Client: The target is a Chloroflexota protein containing a Phage-Barnase-EndoU-ColicinE5/D-RelE like nuclease 2 domain, and this may be just one domain of it: MEDNDEERSVTFFSCPYLGGLVELNDERERHIREKHSAMLPDLYRYIATTLAEPEHIQRSQTHDNTRLFTRWDESRAKYVIVVVVSDVDPRDWIVTAYIADKPAKGATEWIRN

My starting design is a 90-residue minibinder: MKEILKKVYELADEAYDFMSTDYGYVEAVAMVLLSVEMGKPKEGLKSLKYIIEEIEEAEEKTEKEIYFLKKLKKVYEELKKAVEEEEKNQ

This is the structural model for those sequences.
């Protein structure tokens, strides 16, 4: 009974800055879980809070349609960074997310007051 | 294109493992991989060259940054060759 393993799953996160929802598909989620395991077990909470209440939003220095959403996590004393691409058909989706000792390198677009 | 993508992925994946300690280039490497996966390897080359130049311009580099720079240059040369081969066949 393996006939329905092809169903794709997408998780949506609210992002007031982008005016809508941001997608995380299964393939991208697997990438994050495999390559950035420090996000676990709180991956969804980290993504949700960072997109809902970012402290710093930057544009990628290499891709104009890409933004980095950053929020400080007090419990870990580290930055959470969520990388979002905006497609032509107003679709916003997560490329990767990670926890870092240093803020991301990018061009500042917005800083929370 | 499949073989090119696999080579780029393997080399960039090694860079990810090295960068798991939180340098500010994680996003840039992710965008190189994405550009190649989307069939836009020239965009990946431009991004990779930008990263390489940023690191080379630093006055002082850690041993990790020196090692990372070598990996980036290897990926760059592999990707550049693949793009040139693809252009010859168009």
């Amino acid at each position: 009974m393996e006939d329905n393993d092809e169903e794709r799953s997408v998780t949506f996160f609210s992002c007031p800055y982008l005016g809508g929802l941001v997608e995380l598909n299964d393939e991208r989620e697997r990438h994050i879980r495999e390559k950035h395991s420090a996000m676990l077990p709180d991956l969804y909470r980290y993504i949700a809070t960072t997109l809902a209440e970012p402290e710093h939003i930057q544009r990628s220095q290499t891709h104009d349609n890409t933004r980095l959403f950053t929020r400080w996590d007090e419990s870990r004393a580290k930055y959470v960074i969520v990388v979002v691409v905006s497609d032509v058909d107003p679709r916003d989706w997560i490329v990767t997310a990670y926890i870092a000792d240093k803020p991301a390198k990018g061009a500042t677009e917005w800083i929370r007051n | 294109m499949k073989e090119i993508l696999k080579k780029v992925y393997e080399l960039a994946d090694e860079a990810y493992d090295f960068m798991s300690t939180d340098y500010g280039y994680v996003e840039a490497v992710a965008m190189v991989l994405l550009s190649v996966e989307m069939g836009k390897p020239k965009e990946g080359l431009k991004s990779l060259k930008y990263i390489i130049e940023e690191i080379e311009e630093a006055e002082e580099k850690t041993e990790k940054e020196i090692y990372f720079l070598k990996k980036l240059k290897k990926v760059y040369e592999e990707l550049k060759k693949a793009v040139e081969e693809e252009e010859k066949n168009q």

What is the site like?

Consultant: The target's strands offer Thr66, Leu68, Val83, Val85, Trp93, Val95, Thr96, Tyr98, Ile99 and Ala100, a largely hydrophobic set. Its helices contribute Glu27, Arg28, His31 and Lys35, and its loops add His36, Ser60 to His63, Lys102 and Lys105. Every structure and outcome here is computed from models of the two proteins together, and none is measured.

Client: Tell me plainly whether the first step, Glu37Tyr with Tyr50His, helps or harms the binder.

Consultant: It harms predicted binding. These mutations swap an acid for an aromatic ring in the binder's helix 2 and shrink a ring in helix 3. Neither the starting design nor this variant has a reliable placement on the target, so contacts cannot explain the loss.

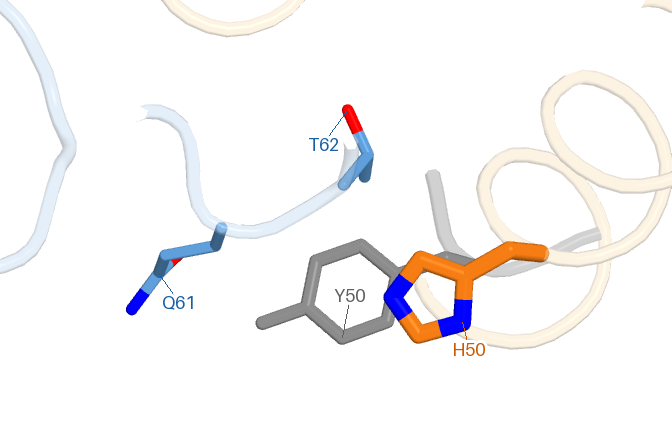
Tyr50His beside target Gln61 and Thr62, with the old side chain gray, the new one orange and target residues blue. Dashes in these pictures mark polar contacts in a single prediction; the description keeps to bonds found in a majority of the models.

Client: Could Met31Ser with Ser35Tyr cost the binder some of its grip?

Consultant: Yes, the modelled grip loosens. Helix 2 gives up a hydrophobic side chain and gains a bulky one a turn later. The docking stays uncertain, so I cannot blame either mutation.

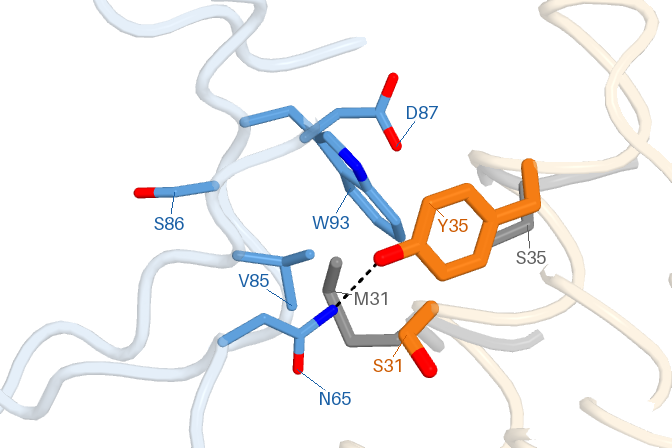
Met31Ser and Ser35Tyr, with the old binder laid onto the new pose, near target Asn65, Val85 and Trp93.

Client: What would you expect from Asp22Arg?

Consultant: Expect weaker binding, likely. It reverses a charge late in helix 1, but there is no trustworthy pose to show what that charge meets.

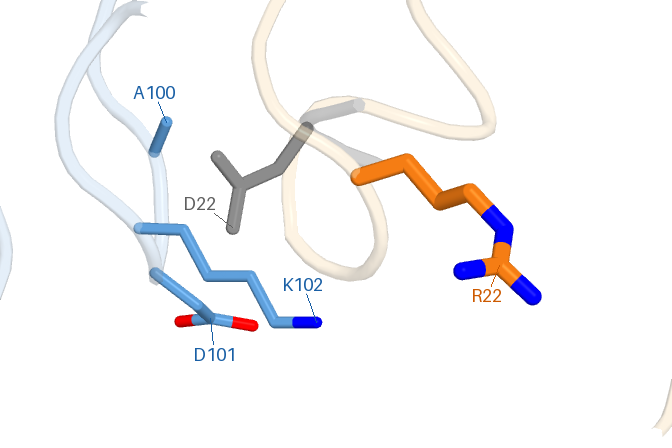
Asp22Arg with target Ala100, Asp101 and Lys102.

Client: Does Glu43Thr with Ser47Gln help or harm?

Consultant: It harms, by prediction. Helix 3 loses a negative charge and gains a longer polar side chain, with no dependable contacts before or after. The starting design remains the current lead.

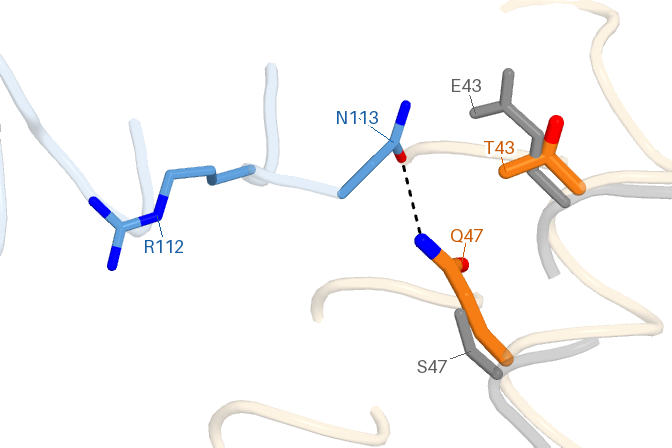
Glu43Thr and Ser47Gln, with the old binder laid onto the new pose, near target Arg112 and Asn113.

Client: Could Tyr23Leu loosen the binder's hold?

Consultant: No, the predicted hold tightens, and this becomes the current lead. The binder now settles into a definite position, where Leu23, at the end of helix 1, only grazes target Lys105. So faint a contact hardly explains the gain. Perhaps the smaller side chain lets the binder's helices, or the two proteins, fit together better.

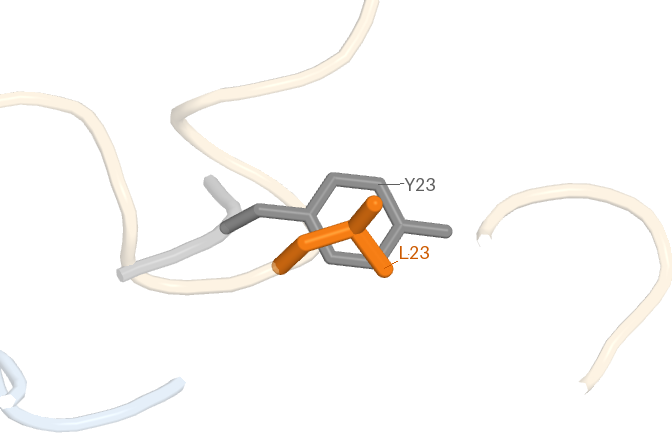
Tyr23Leu, with no target residue close enough to be drawn.

Client: What should I expect if Ser20Asn is added to that?

Consultant: Expect much weaker binding, probably. Ser20 in helix 1 has no lasting contact with the target, yet with asparagine the pose becomes uncertain. The contacts leave this unexplained, though the larger amide may crowd its surroundings or suit the helix less well.

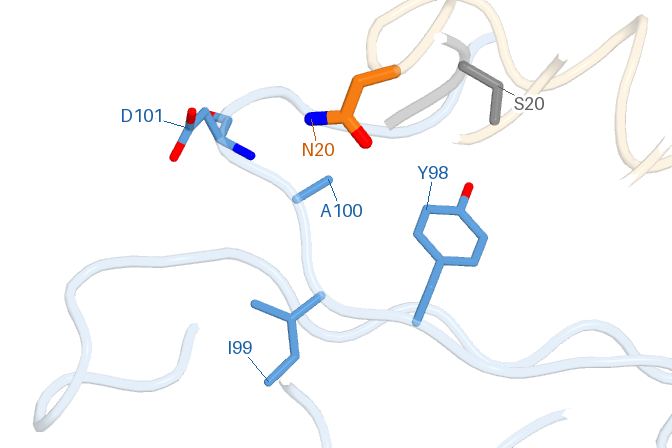
Ser20Asn with target Tyr98, Ile99, Ala100 and Asp101.

Client: Give me a plain verdict on Glu27Ala with Glu37Asp.

Consultant: They badly harm predicted binding. In the current lead, binder Glu27 in helix 2 hydrogen-bonds to target Ser60 and lies against target Leu68 and Val83. Alanine has neither the reach nor the polar tip for that. Binder Glu37 sits near the target's own Glu27, and aspartate keeps that like charge. The variant has no settled pose, and this step cannot separate the two effects.

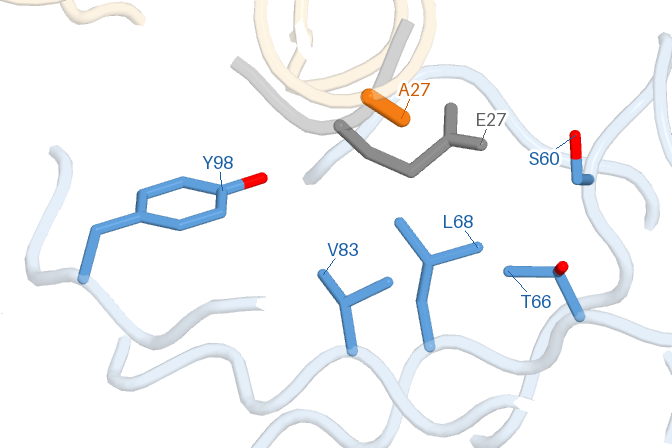
Glu27Ala, laid onto the earlier pose, with target Ser60, Leu68 and Val83.

Client: Could Glu27Arg with Met31Ser cost some grip?

Consultant: Yes, the computed grip loosens sharply, and the placement turns unreliable. Arginine is long, but it cannot accept a hydrogen bond from target Ser60 as glutamate can. Binder Met31, a turn along helix 2, rests against target His63 and Thr66, and serine is probably too short to replace it. Either change could be responsible.

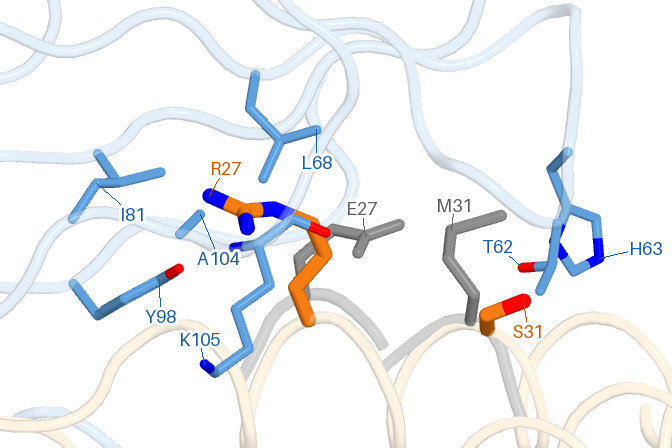
Glu27Arg and Met31Ser, laid onto the earlier pose, with target Thr62, His63, Leu68 and Tyr98.

Client: What would you expect of Ala30Pro?

Consultant: Expect far weaker binding, likely. Binder Ala30 nestles against target Thr96, whereas the proline variant finds no clear position. Proline lacks the backbone hydrogen a helix needs, so it plausibly distorts helix 2, which carries much of the interface.

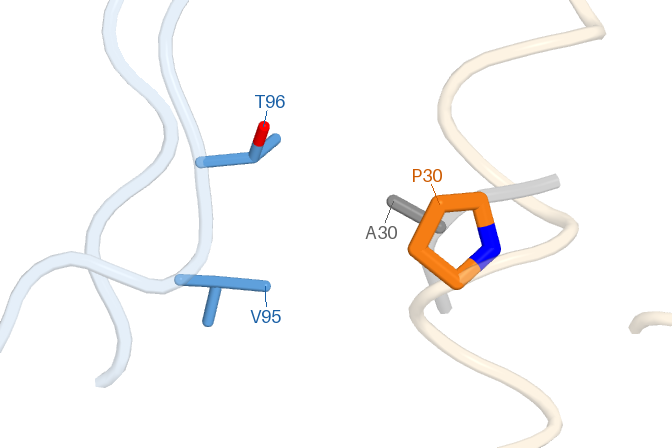
Ala30Pro with target Val95 and Thr96.

Client: Does Tyr50His on its own help or harm?

Consultant: It harms the modelled binding severely. Binder Tyr50 in helix 3 lies against target Gln61 and Thr62 and hydrogen-bonds to Gln61. With histidine, the docking is no longer dependable. Its smaller, more polar ring may cover that loop less well, even though it can form hydrogen bonds.

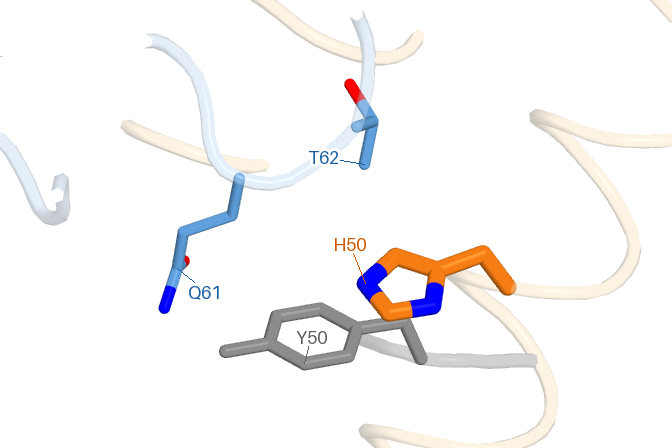
Tyr50His with target Gln61 and Thr62.

Client: Might Val26Leu with Glu37Leu weaken the hold?

Consultant: Yes, the predicted hold weakens greatly, and the pose is in doubt. Binder Val26 in helix 2 sits against target Tyr98, where a longer side chain may not fit. Leucine at 37 removes the like charge near target Glu27, which sounds useful, but any benefit is hidden in this pair. Neither mutation can be judged alone.

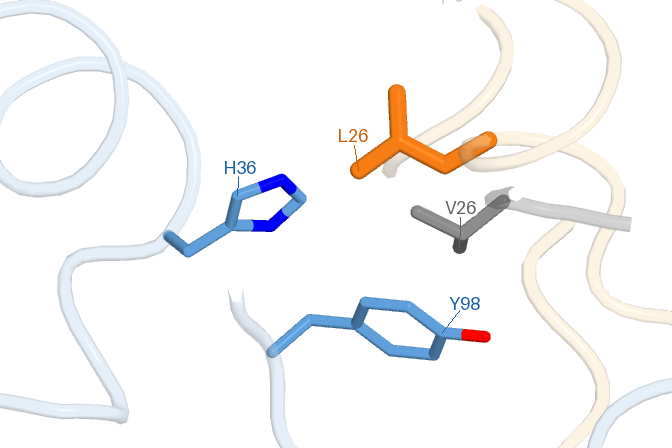
Val26Leu, laid onto the earlier pose, with target His36 and Tyr98.

Client: What would you expect if Tyr16Arg and Thr21Ile were applied?

Consultant: Expect considerably weaker binding, probably. Both are in helix 1, where Tyr16 leans on target His36 and Thr21 brushes target Ile99, Ala100 and Asp101. The variant has no firm placement. Trading a ring for a positive charge near the target's histidines and Lys35 looks unfavorable, but the bulkier isoleucine may also contribute.

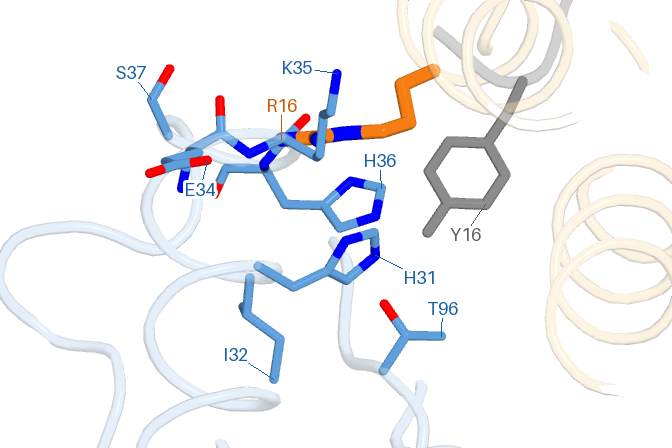
Tyr16Arg, laid onto the earlier pose, with target His31, Lys35, His36 and Thr96.

Client: Tell me plainly whether Glu27Ser helps or harms.

Consultant: It harms predicted binding a great deal, and leaves the pose unresolved. This step isolates binder position 27. Serine is polar, but probably too short to reach target Ser60 or cover Leu68 and Val83. Taken with the alanine and arginine variants, it suggests that the site needs both glutamate's length and its hydrogen-bond-accepting tip.

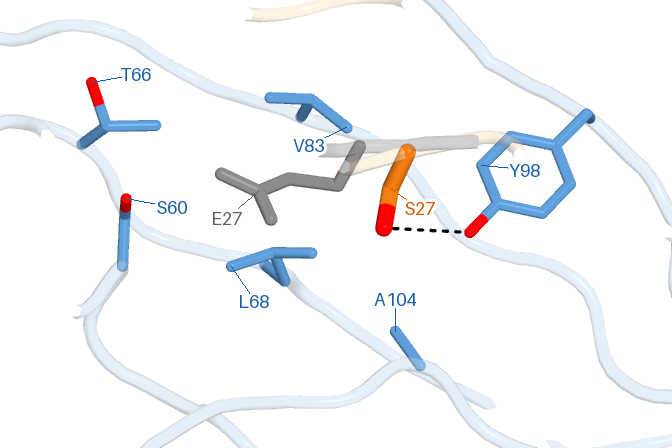
Glu27Ser with target Ser60, Leu68 and Val83.

Client: Could Ala28Asn with Tyr50Phe cost the binder any grip?

Consultant: No, the modelled grip tightens greatly, and both mutations join Tyr23Leu in the current lead. Binder Phe50 still lies against target Gln61 and Thr62, without the hydrogen bond to Gln61. In helix 2, Ala28 has no consistent target contact, while Asn28 lightly touches Thr62. Elsewhere, binder Tyr16 gains packing and a hydrogen bond with target His31, and binder Ser35 loses its hydrogen bond to target His63.

The binder may be seating itself a little differently, but neither mutation can take the credit alone. Comparing histidine and phenylalanine at 50, I infer that the six-membered ring matters more than the hydrogen bond.

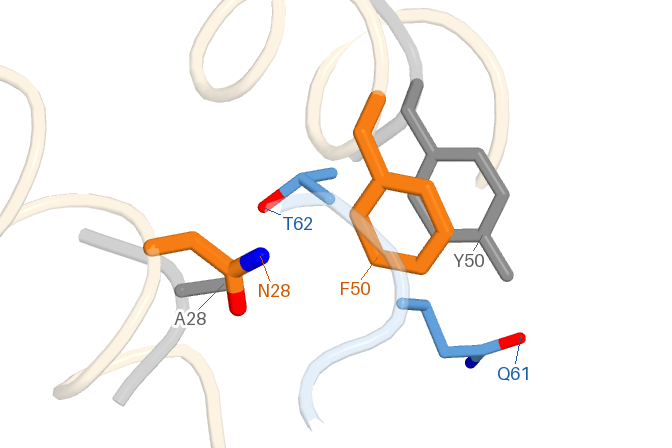
Tyr50Phe and Ala28Asn with target Gln61 and Thr62.

Client: What would you expect Leu33His to do?

Consultant: Expect much weaker binding, likely. Binder Leu33 in helix 2 has no persistent target contact, so no lost interaction explains why the pose becomes unreliable. Leucine may support the binder's own packing in a way that polar histidine cannot.

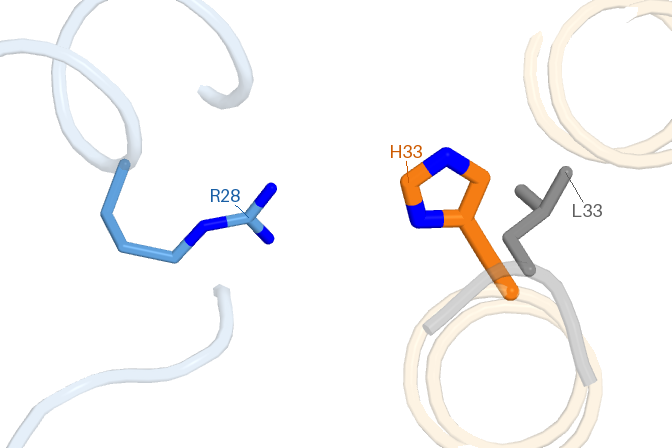
Leu33His with target Arg28.

Client: Does Ser20Asn with Asp22Gly help or harm?

Consultant: It harms heavily in the predictions, with no secure docking left. Binder Ser20 still has no regular partner on the target, and Asp22 only skims target Lys102. Glycine removes a negative charge near that lysine and may loosen the end of helix 1. However, Ser20Asn alone already does large damage in the earlier lead, so glycine need not be the cause.

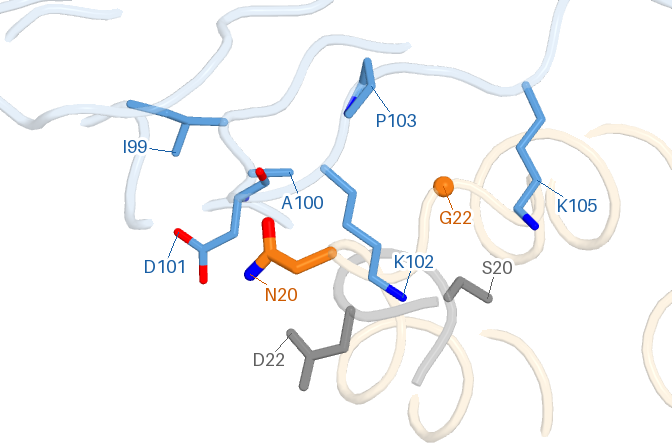
Ser20Asn and Asp22Gly, laid onto the earlier pose, with target Ile99, Asp101, Lys102 and Lys105.

Client: Could Met19Arg loosen the grip?

Consultant: Yes, the predicted grip loosens drastically. Binder Met19 in helix 1 keeps no stable contact with the target, yet the arginine variant cannot be placed reliably. The contacts offer no explanation, although a charge here could disturb hydrophobic packing between the binder's helices.

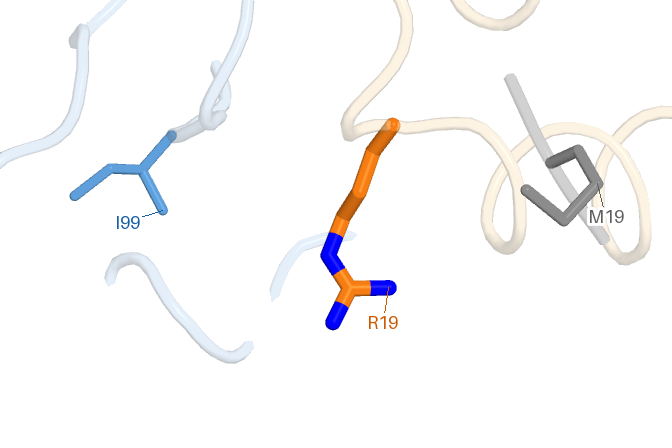
Met19Arg, laid onto the earlier pose, with target Ile99.

Client: Which design comes out best overall?

Consultant: The one carrying Tyr23Leu, Ala28Asn and Tyr50Phe. Its predicted binding is far better than the starting design's, and its interface is modelled with confidence. Its sequence is: MKEILKKVYELADEAYDFMSTDLGYVENVAMVLLSVEMGKPKEGLKSLKFIIEEIEEAEEKTEKEIYFLKKLKKVYEELKKAVEEEEKNQ

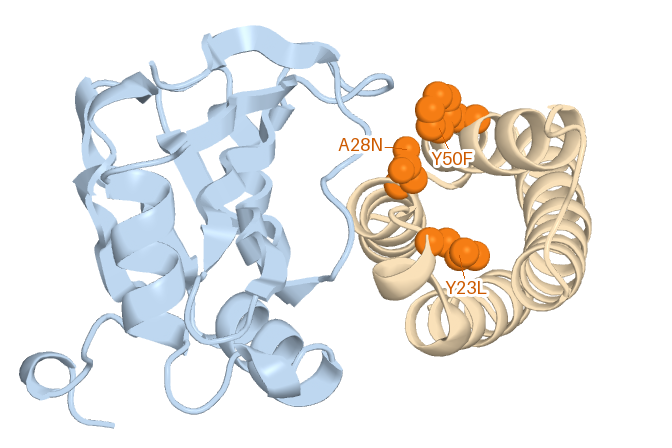
The whole final complex, with the target pale blue, the binder pale orange and side chains that differ from the start as orange spheres.

Client: So what does this target want from a binder?

Consultant: The predictions favor a largely hydrophobic helix 2 with one well-placed acid. Binder Glu27 hydrogen-bonds to target Ser60 and covers Leu68 and Val83. Around it, binder Val26 meets target His36 and Tyr98, Met31 meets His63 and Thr66, Leu34 meets Val95, and Tyr25 meets Lys105.

On helix 1, they favor an aromatic ring with a polar tip at 16. That tyrosine hydrogen-bonds to target His31, His36 and Thr96 and packs against both histidines and Lys35, while binder Thr21 rests on target Ala100. On helix 3, they favor phenylalanine at 50 against target Gln61 and Thr62, together with Asn28 on helix 2. Acids complement the target's lysines, with binder Asp13 and Asp17 forming salt bridges to Lys35, and Glu54 to Lys105, though no step tests those pairs.

Client: And what should I avoid?

Consultant: The predictions argue against shortening or reversing the charge of binder Glu27, and against proline at 30 or histidine at 50. Binder Glu37 remains near a like charge, but every replacement comes paired with another mutation and fares worse, so its best side chain is unsettled. Be careful, too, with binder residues that make little or no target contact, since the models favor keeping hydrophobic Met19 and Leu33, small Ser20, and leucine over tyrosine at 23.